The target was a DinB-like domain-containing protein from Cytophagales, possibly one domain of a longer chain; DinB-like domains are typically bundles of helices.

Target sequence: MNPFSTPPAATEYAPFYHTYVRLIPGDPLAALRAQPQELRRLLAGLTEEQALLRYAPGKWSIKESLVHMVDTERIFAYRALRIARADTTPLPGFDQDDYVPASGADARPLADILREYDTVRAASLSLLESVTAEMVGRQGTASGQPVSVRALAYILAGHEAHHLHILQERYLPQLAG

The binder was a 63-residue minibinder with three helices.

Starting binder sequence: MPNLEKMDFYELMIELFDAKSGNFKEEYAAVKKQIAKLYAAGKVTTPENKAAEEWLAKGEIKF

The two are predicted to dock like this:
């Protein structure tokens, strides 16, 4: 049985994260395996100039949104690692509004960002695939809130599902015009 | 502006968080107004309200 096949209980994550957990009905690893191909399909043929698109003034560029997805994955996988190791050290939060402008994403070639995305995803999957039924329910504290290894996988996959939806519904239609 | 009236409560929560995070004041106000309509109509469930409590009270969520 896949340890992640049962969704996390409400006590396994801060209530706000249900906004992402609910997007993943049964298997976050299946979602994480499928999302890279979906992303590449959505970005097929995108030029460097198009990758700088913001769908409204002040919104992130496509490049910034992608780097945000990668940064978030690195942090959540790091939390999953420590908590899977039964490390109870409280883990700090981060502020995406500080990270994105500090990232330099717009100056990076799109292909370089996508290479990082693939590398980070592969590492995340390798870690999560090693999680046993005993480990999956372990809880720690991140950003002052309880979180389990199981919940982190669902939140990670759901967070990306949200951003892929925004890419498809808000960014890509702007390129057709 | 996304079509707020077609969004469920959890979608509106993400919209509110994204608008606050990006400091988009007009969008933030519009999303808050739509959320308030759901509360006034009695359409917010107890789990939905619990999910929203922290950022409605604090005005921010840190990851």
């Amino acid at each position: 049985m896949n340890p992640f096949s049962t969704p996390p209980a409400a006590t396994e994550y801060a209530p706000f994260y249900h906004t992402y957990v609910r997007l993943i009905p049964g298997d976050p690893l299946a979602a994480l395996r499928a999302q890279p191909q979906e992303l590449r399909r959505l970005l097929a043929g995108l030029t460097e100039e198009q990758a700088l698109l913001r769908y409204a003034p002040g919104k992130w560029s496509i490049k910034e949104s992608l780097v945000h997805m990668v940064d978030t994955e690195r942090i959540f996988a790091y939390r999953a690692l420590r908590i899977a190791r039964a490390d109870t050290t409280p883990l700090p939060g981060f502020d995406q509004d500080d990270y994105v402008p500090a990232s330099g994403a717009d100056a990076r070639p799109l292909a370089d960002i996508l290479r990082e995305y693939d590398t980070v995803r592969a590492a995340s999957l390798s870690l999560l695939e090693s999680v046993t039924a005993e480990m999956v329910g372990r809880q720690g504290t991140a950003s002052g809130q309880p979180v389990s290894v199981r919940a982190l996988a669902y939140i990670l996959a759901g967070h990306e599902a949200h951003h892929l939806h925004i890419l498809q519904e808000r960014y890509l239609p702007q390129l057709a015009g | 502006m996304p079509n707020l009236e077609k969004m469920d409560f959890y979608e509106l929560m993400i919209e509110l968080f994204d608008a606050k995070s990006g400091n988009f004041k007009e969008e933030y106000a519009a999303v808050k107004k739509q959320i308030a309509k759901l509360y006034a109509a009695g359409k917010v469930t107890t789990p939905e309200n619990k999910a929203a409590e922290e950022w409605l009270a604090k005005g921010e969520i840190k990851f």

The site combined helical residues of the target (P15 to Y20, R22, Q96, D97, H162, R170) with loop residues (Y55, G58, K59, W60, F94) and the strand residue Q145. It was largely aromatic, with positive charge at R22, K59 and R170. In the starting model, the binder's D8 and E15 formed salt bridges with target R22 and R170, its F17 and W55 packed on target F16, its S21 hydrogen-bonded to target Q96 and D97, and its C-terminal F63 lay among target Y17, Y20, F76, F94 and H159. All structures here, and every effect on binding, were computed by a structure prediction model; none was measured at the bench. Each step was compared with the incumbent, the best design up to that point.

The first step paired E to K at position 15, in helix 1, with F to Y at position 63, in the C-terminal loop. On the present reading, the pair probably brought a large loss in affinity, and the incumbent stayed. E15 had formed a salt bridge with target R170, and F63 had filled an aromatic pocket. The new complex could not be placed reliably, so its contacts are unknown. Lysine would probably repel R170, but the two effects cannot be separated.

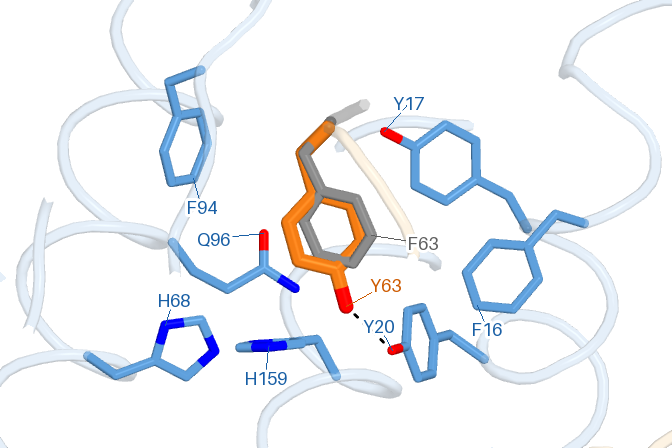
Close-up of F63Y, with the old side chain in gray, the new one in orange and target residues including Y17, Y20 and F94 in blue. Here and below, any dashes link polar atoms that lie close in one sampled model; the discussion ignores those that don't recur across predictions.

The next step was E to Y at position 11, in helix 1. The substitution in the binder was expected to lower affinity for the target, and the incumbent was kept. E11 had made only marginal contact with target R22, and the model gave no dependable placement for Y11. The contacts therefore do not explain the loss.

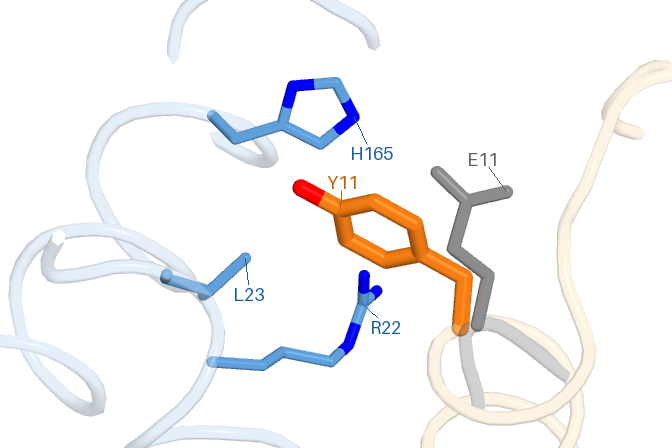
Close-up of E11Y beside target residues R22, L23 and H165.

D to Q at position 8, in the loop before helix 1, followed. It was predicted to hurt binding to the target, so D8 was retained. D8 had formed a salt bridge with target R22. Glutamine is polar but uncharged and cannot replace that pairing, which probably contributed to the loss, although the variant's own pose was uncertain.

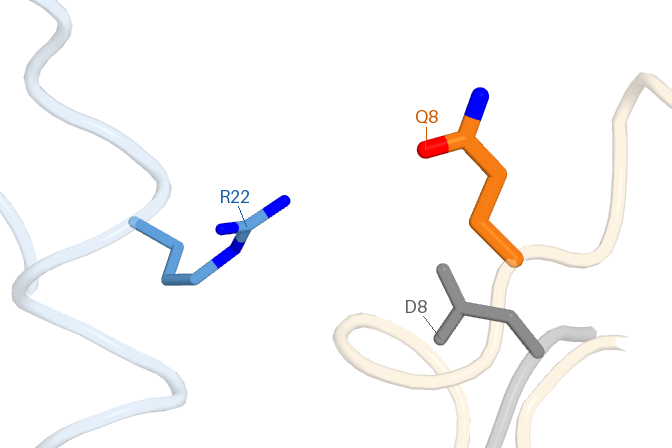
Close-up of D8Q beside target residue R22.

The following step was A to F at position 51, in helix 3. The reading was a probable loss in affinity, and the incumbent stood. A51 had rested on target P15; F51 reached both P15 and F16. The binder shifted, however. Its F17 gained packing on target T19 and Y20, while D8 lost its salt bridge with R22 and M13 its packing on F16. The larger side chain was probably too bulky for the original fit.

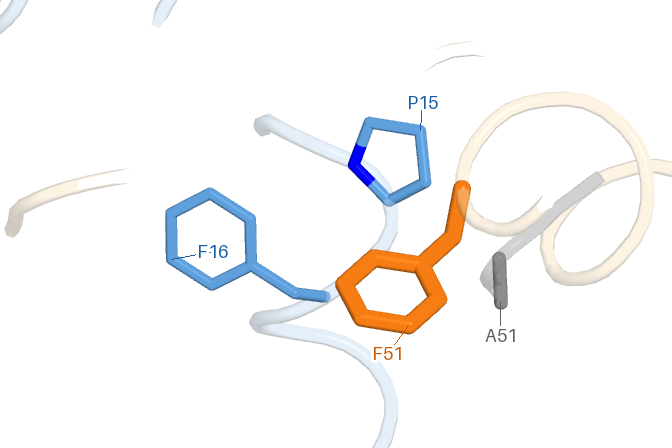
Close-up of A51F beside target residues P15 and F16.

Two substitutions were then made together: E to R at position 11 and F to W at position 63. The pair in the binder was expected to leave affinity for the target about the same, and it was not carried forward. R11 gained a hydrogen bond to target H165 and a salt bridge with E169, but lay close to the like-charged R170. W63 kept its packing on Y17, Y20, F76 and F94 and its backbone hydrogen bond to R79, but lost contact with H159. Gains and losses probably offset each other, with neither substitution tested alone.

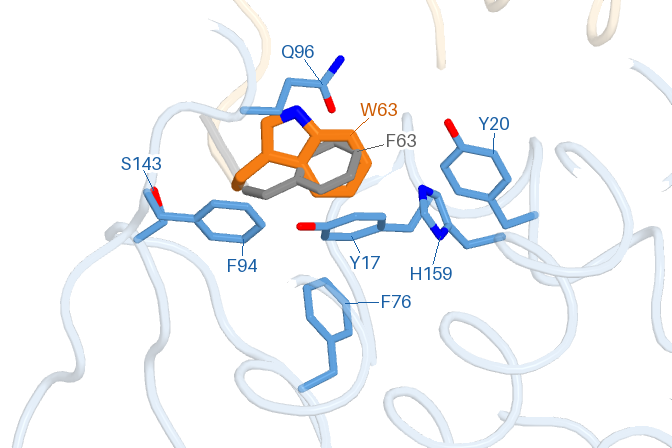
Close-up of F63W among target residues including Y17, Y20, F76 and F94.

W to I at position 55, in helix 3, came next. It was predicted to hurt binding to the target, and W55 was kept. The tryptophan had packed on target F16. Isoleucine is also hydrophobic, but it is smaller and has no aromatic ring, so it probably covered F16 less well. No trustworthy pose was available to confirm this.

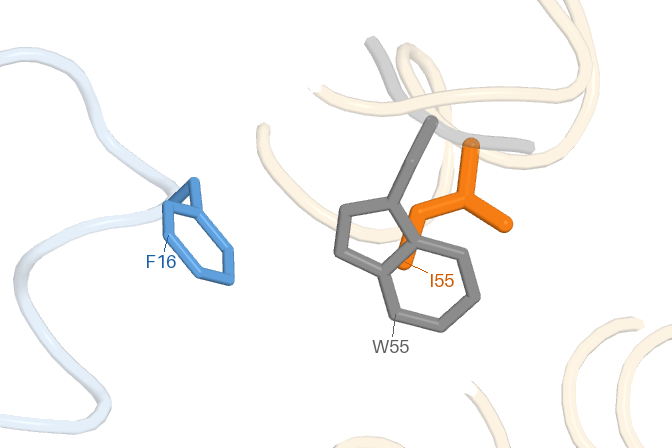
Close-up of W55I beside target residue F16.

The next step was E to I at position 54, the neighboring residue in helix 3. The reading was probably no real difference, and the incumbent was retained. E54 had only grazed target Q145, and I54 had no lasting contact with the target. With so little interaction there at the outset, the substitution probably had little to disturb.

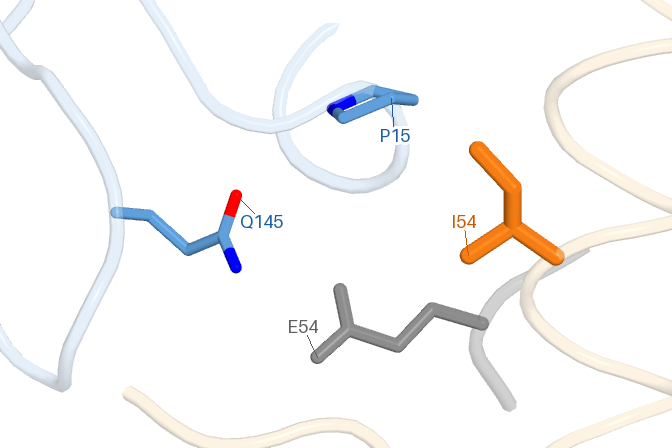
Close-up of E54I near target residues P15 and Q145.

S to D at position 21, in the loop after helix 1, followed. The substitution in the binder was expected to raise affinity for the target by a large margin, and it became the new incumbent. S21 had hydrogen-bonded to target Q96 and D97. D21 kept the bond to Q96, dropped the one to D97 and packed on W60. The binder's F17 also gained packing on T19 and Y20, while D8 lost its salt bridge with R22. Aspartate's extra reach and charge probably suited the Q96 side of the site, away from the like-charged D97.

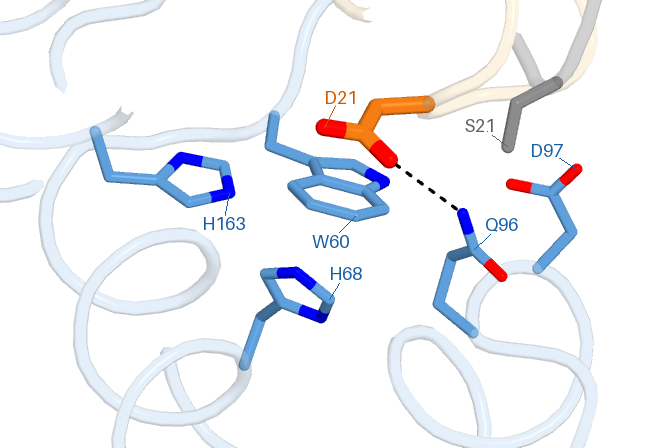
Close-up of S21D among target residues W60, H68, Q96, D97 and H163.

The same position was then changed from D to E. This was predicted to hurt binding to the target badly, and D21 stayed. Glutamate carries the same charge on a longer side chain, so the snug arrangement beside target W60 and Q96 probably did not tolerate the added length. The model offered no reliable pose for E21.

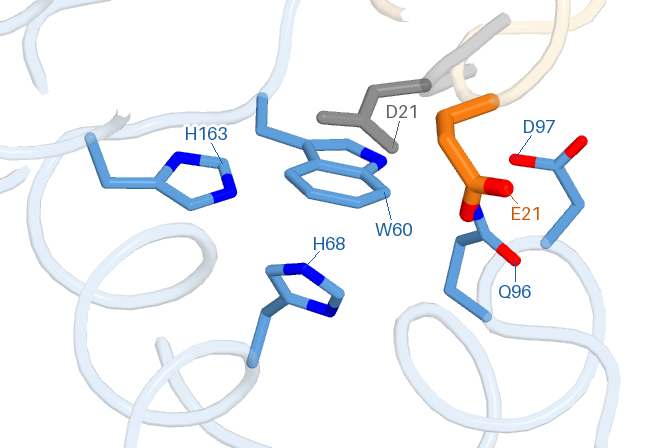
Close-up of D21E, with the variant laid onto the earlier design's pose, near target residues W60, Q96 and D97.

W to K at position 55 was the next substitution. The reading was a probable large loss in affinity, and the incumbent was unchanged. In this incumbent, W55 packed on target P15, F16 and Q145; K55 only grazed Q145. The binder shifted, and its K20 gained a salt bridge with D97, but this did not compensate. A flexible, charged side chain was probably a poor substitute for a broad aromatic one against P15 and F16.

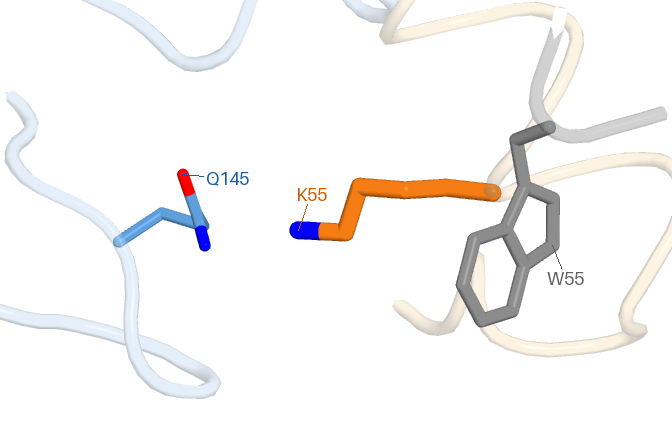
Close-up of W55K beside target residue Q145, with the old binder laid onto the new pose.

Two helix 1 substitutions followed together: E to L at position 15 and K to N at position 20. The pair in the binder was expected to lower affinity for the target greatly, and neither was kept. E15 had held its salt bridge with target R170, while K20 had only brushed Q96 and D97. Leucine cannot pair with R170, which probably contributed, but the shares of the two substitutions remain unknown and the new pose was unreliable.

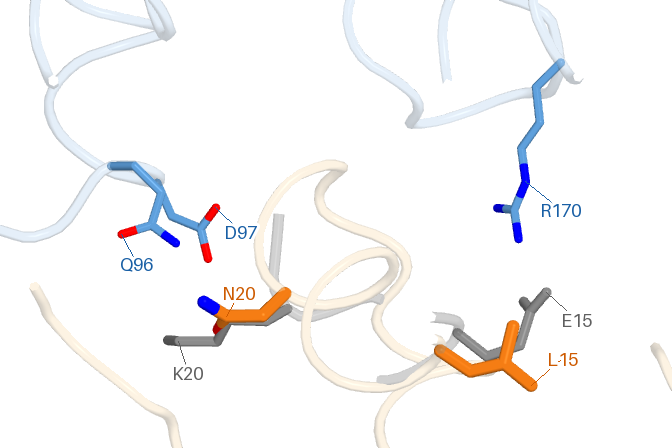
Close-up of K20N and E15L near target residues Q96, D97 and R170.

I to H at position 14, in helix 1, was next. It was predicted to hurt binding to the target severely, so I14 remained. The isoleucine had packed on target H165; H14 instead packed on T19 and H162 and hydrogen-bonded to H162. Elsewhere, K20 and E27 gained salt bridges with D97 and K59, and D18 lost a backbone hydrogen bond to K59. The more polar side chain was probably less suited to this packed position, despite its new bond.

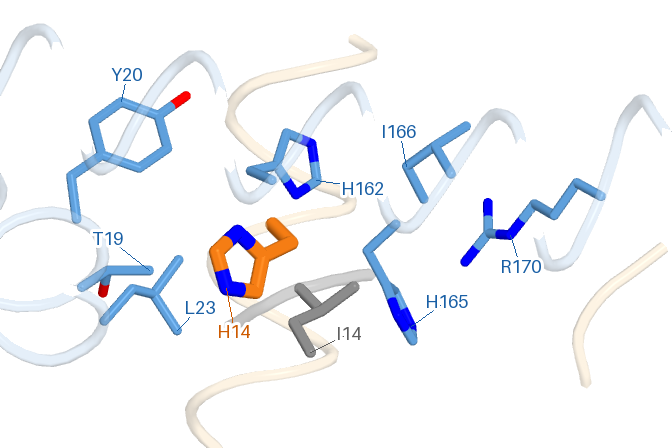
Close-up of I14H among target residues T19, Y20, H162, H165 and R170.

The following step was N to T at position 49, in helix 3. The reading was a probable large loss in affinity, and N49 was retained. N49 had scarcely met target H18, and T49 had no stable contact. K20 gained salt bridges with D95 and D97, while I14 lost its packing on H165. These changes do not account for a loss of that size.

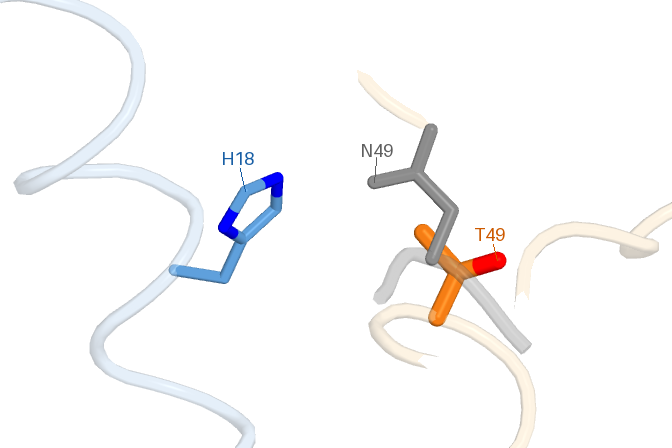
Close-up of N49T near target residue H18.

Two more helix 1 substitutions came together: Y to L at position 10 and E to S at position 15. The pair in the binder was expected to lower affinity for the target by a wide margin, and the incumbent was kept. Y10 had packed on target R22, and E15 had formed its salt bridge with R170. Serine is uncharged and short, so loss of that pairing probably mattered, but the contribution of L10 could not be isolated. No firm pose emerged.

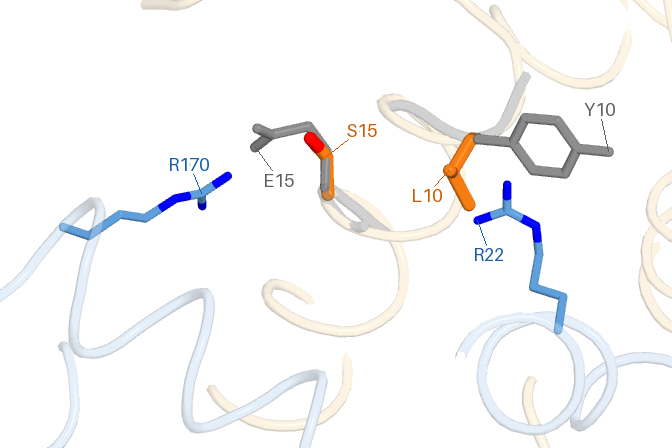
Close-up of Y10L and E15S, with the variant laid onto the earlier design's pose, near target residues R22 and R170.

F to L at position 63 followed. It was predicted to hurt binding to the target markedly, and F63 stayed. The phenylalanine had packed on target F16, Y17, F94 and Q96, with a backbone hydrogen bond to R79. Leucine is hydrophobic but lacks an aromatic ring, which probably made it a weaker partner for these aromatic residues. Its pose was not predicted with confidence.

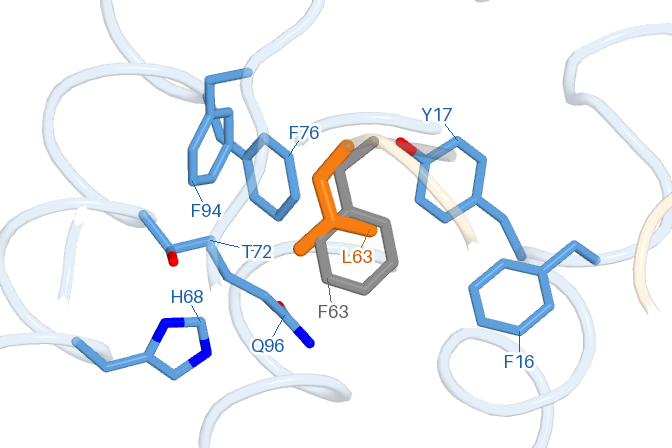
Close-up of F63L among target residues including F16, Y17, F94 and Q96.

The next step was Y to D at position 10. The reading was a probable gain in affinity, and the substitution was carried forward. Y10 had packed on target R22; D10 kept that contact and added a salt bridge. E27 also gained a salt bridge with K59, while I14 lost its packing on H165. The opposite charge facing R22 was probably the main advantage.

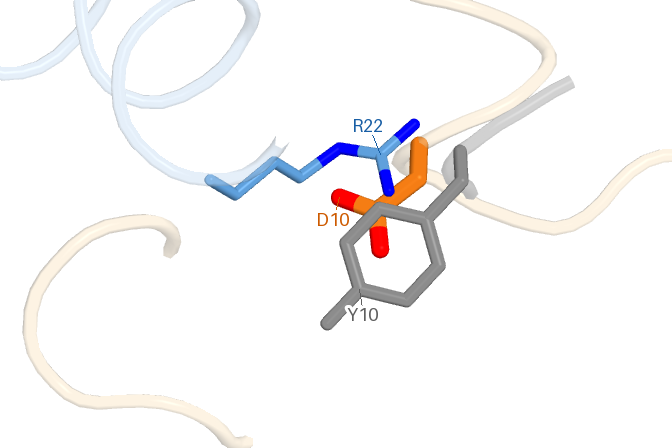
Close-up of Y10D beside target residue R22.

I to M at position 35, in helix 2, was then combined with F to H at position 63. The pair in the binder was expected to raise affinity for the target, and both substitutions entered the incumbent. Position 35 had no steady target contact before or after. H63 kept its packing on Y17 and F94 and its backbone hydrogen bond to R79, and added a hydrogen bond to Y17. Its aromatic, polar ring probably suited this pocket, though M35 was not tested separately. E27 lost its salt bridge with K59.

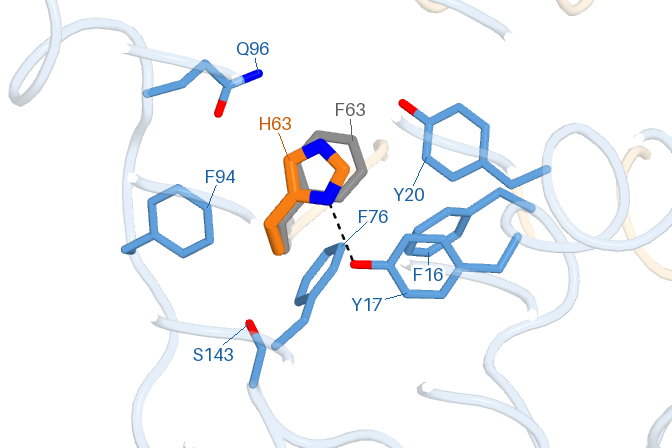
Close-up of F63H among target residues including F16, Y17, Y20, F94 and Q96.

This last incumbent was the best design overall, predicted to bind far better than the start. It carried Y10D, S21D, I35M and F63H.

Final binder sequence: MPNLEKMDFDELMIELFDAKDGNFKEEYAAVKKQMAKLYAAGKVTTPENKAAEEWLAKGEIKH

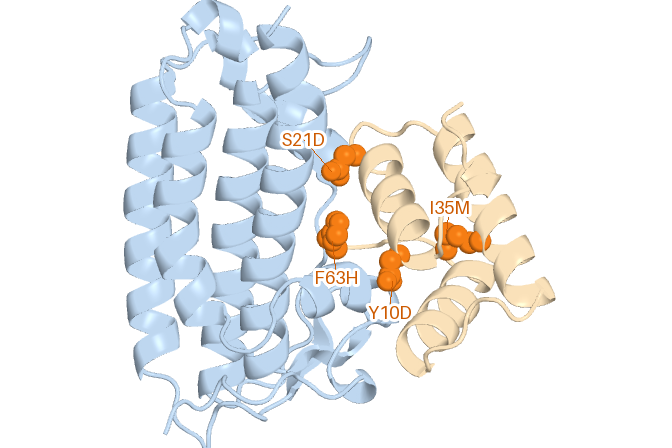
The whole final complex, with the target in pale blue, the binder in pale orange and the side chains that differ from the start as orange spheres.

For this target, the predictions favored a binder that set acids against the positive residues and aromatic or compact hydrophobic side chains against the rest. Position 10 favored aspartate, facing R22. Position 15 favored glutamate, facing R170: lysine, leucine and serine all accompanied large losses, though always alongside a second substitution. Position 21 was the most exacting about length, with aspartate far ahead of both serine and glutamate.

Position 55 called for tryptophan over P15 and F16, since isoleucine and lysine both lost ground. Position 51 favored a small alanine against P15, and position 14 favored isoleucine over histidine. Position 63 called for a ring that fits among Y17 and F94. Histidine was the best option seen, though it arrived with M35; leucine did poorly, tryptophan was neutral alongside R11, and the poor result with tyrosine was clouded by K15.

The predictions advised against losing the acids that face R22 and R170, enlarging position 51 and lengthening position 21. They also favored leaving N49 alone, for reasons the contacts do not reveal. Position 54 appeared tolerant of change.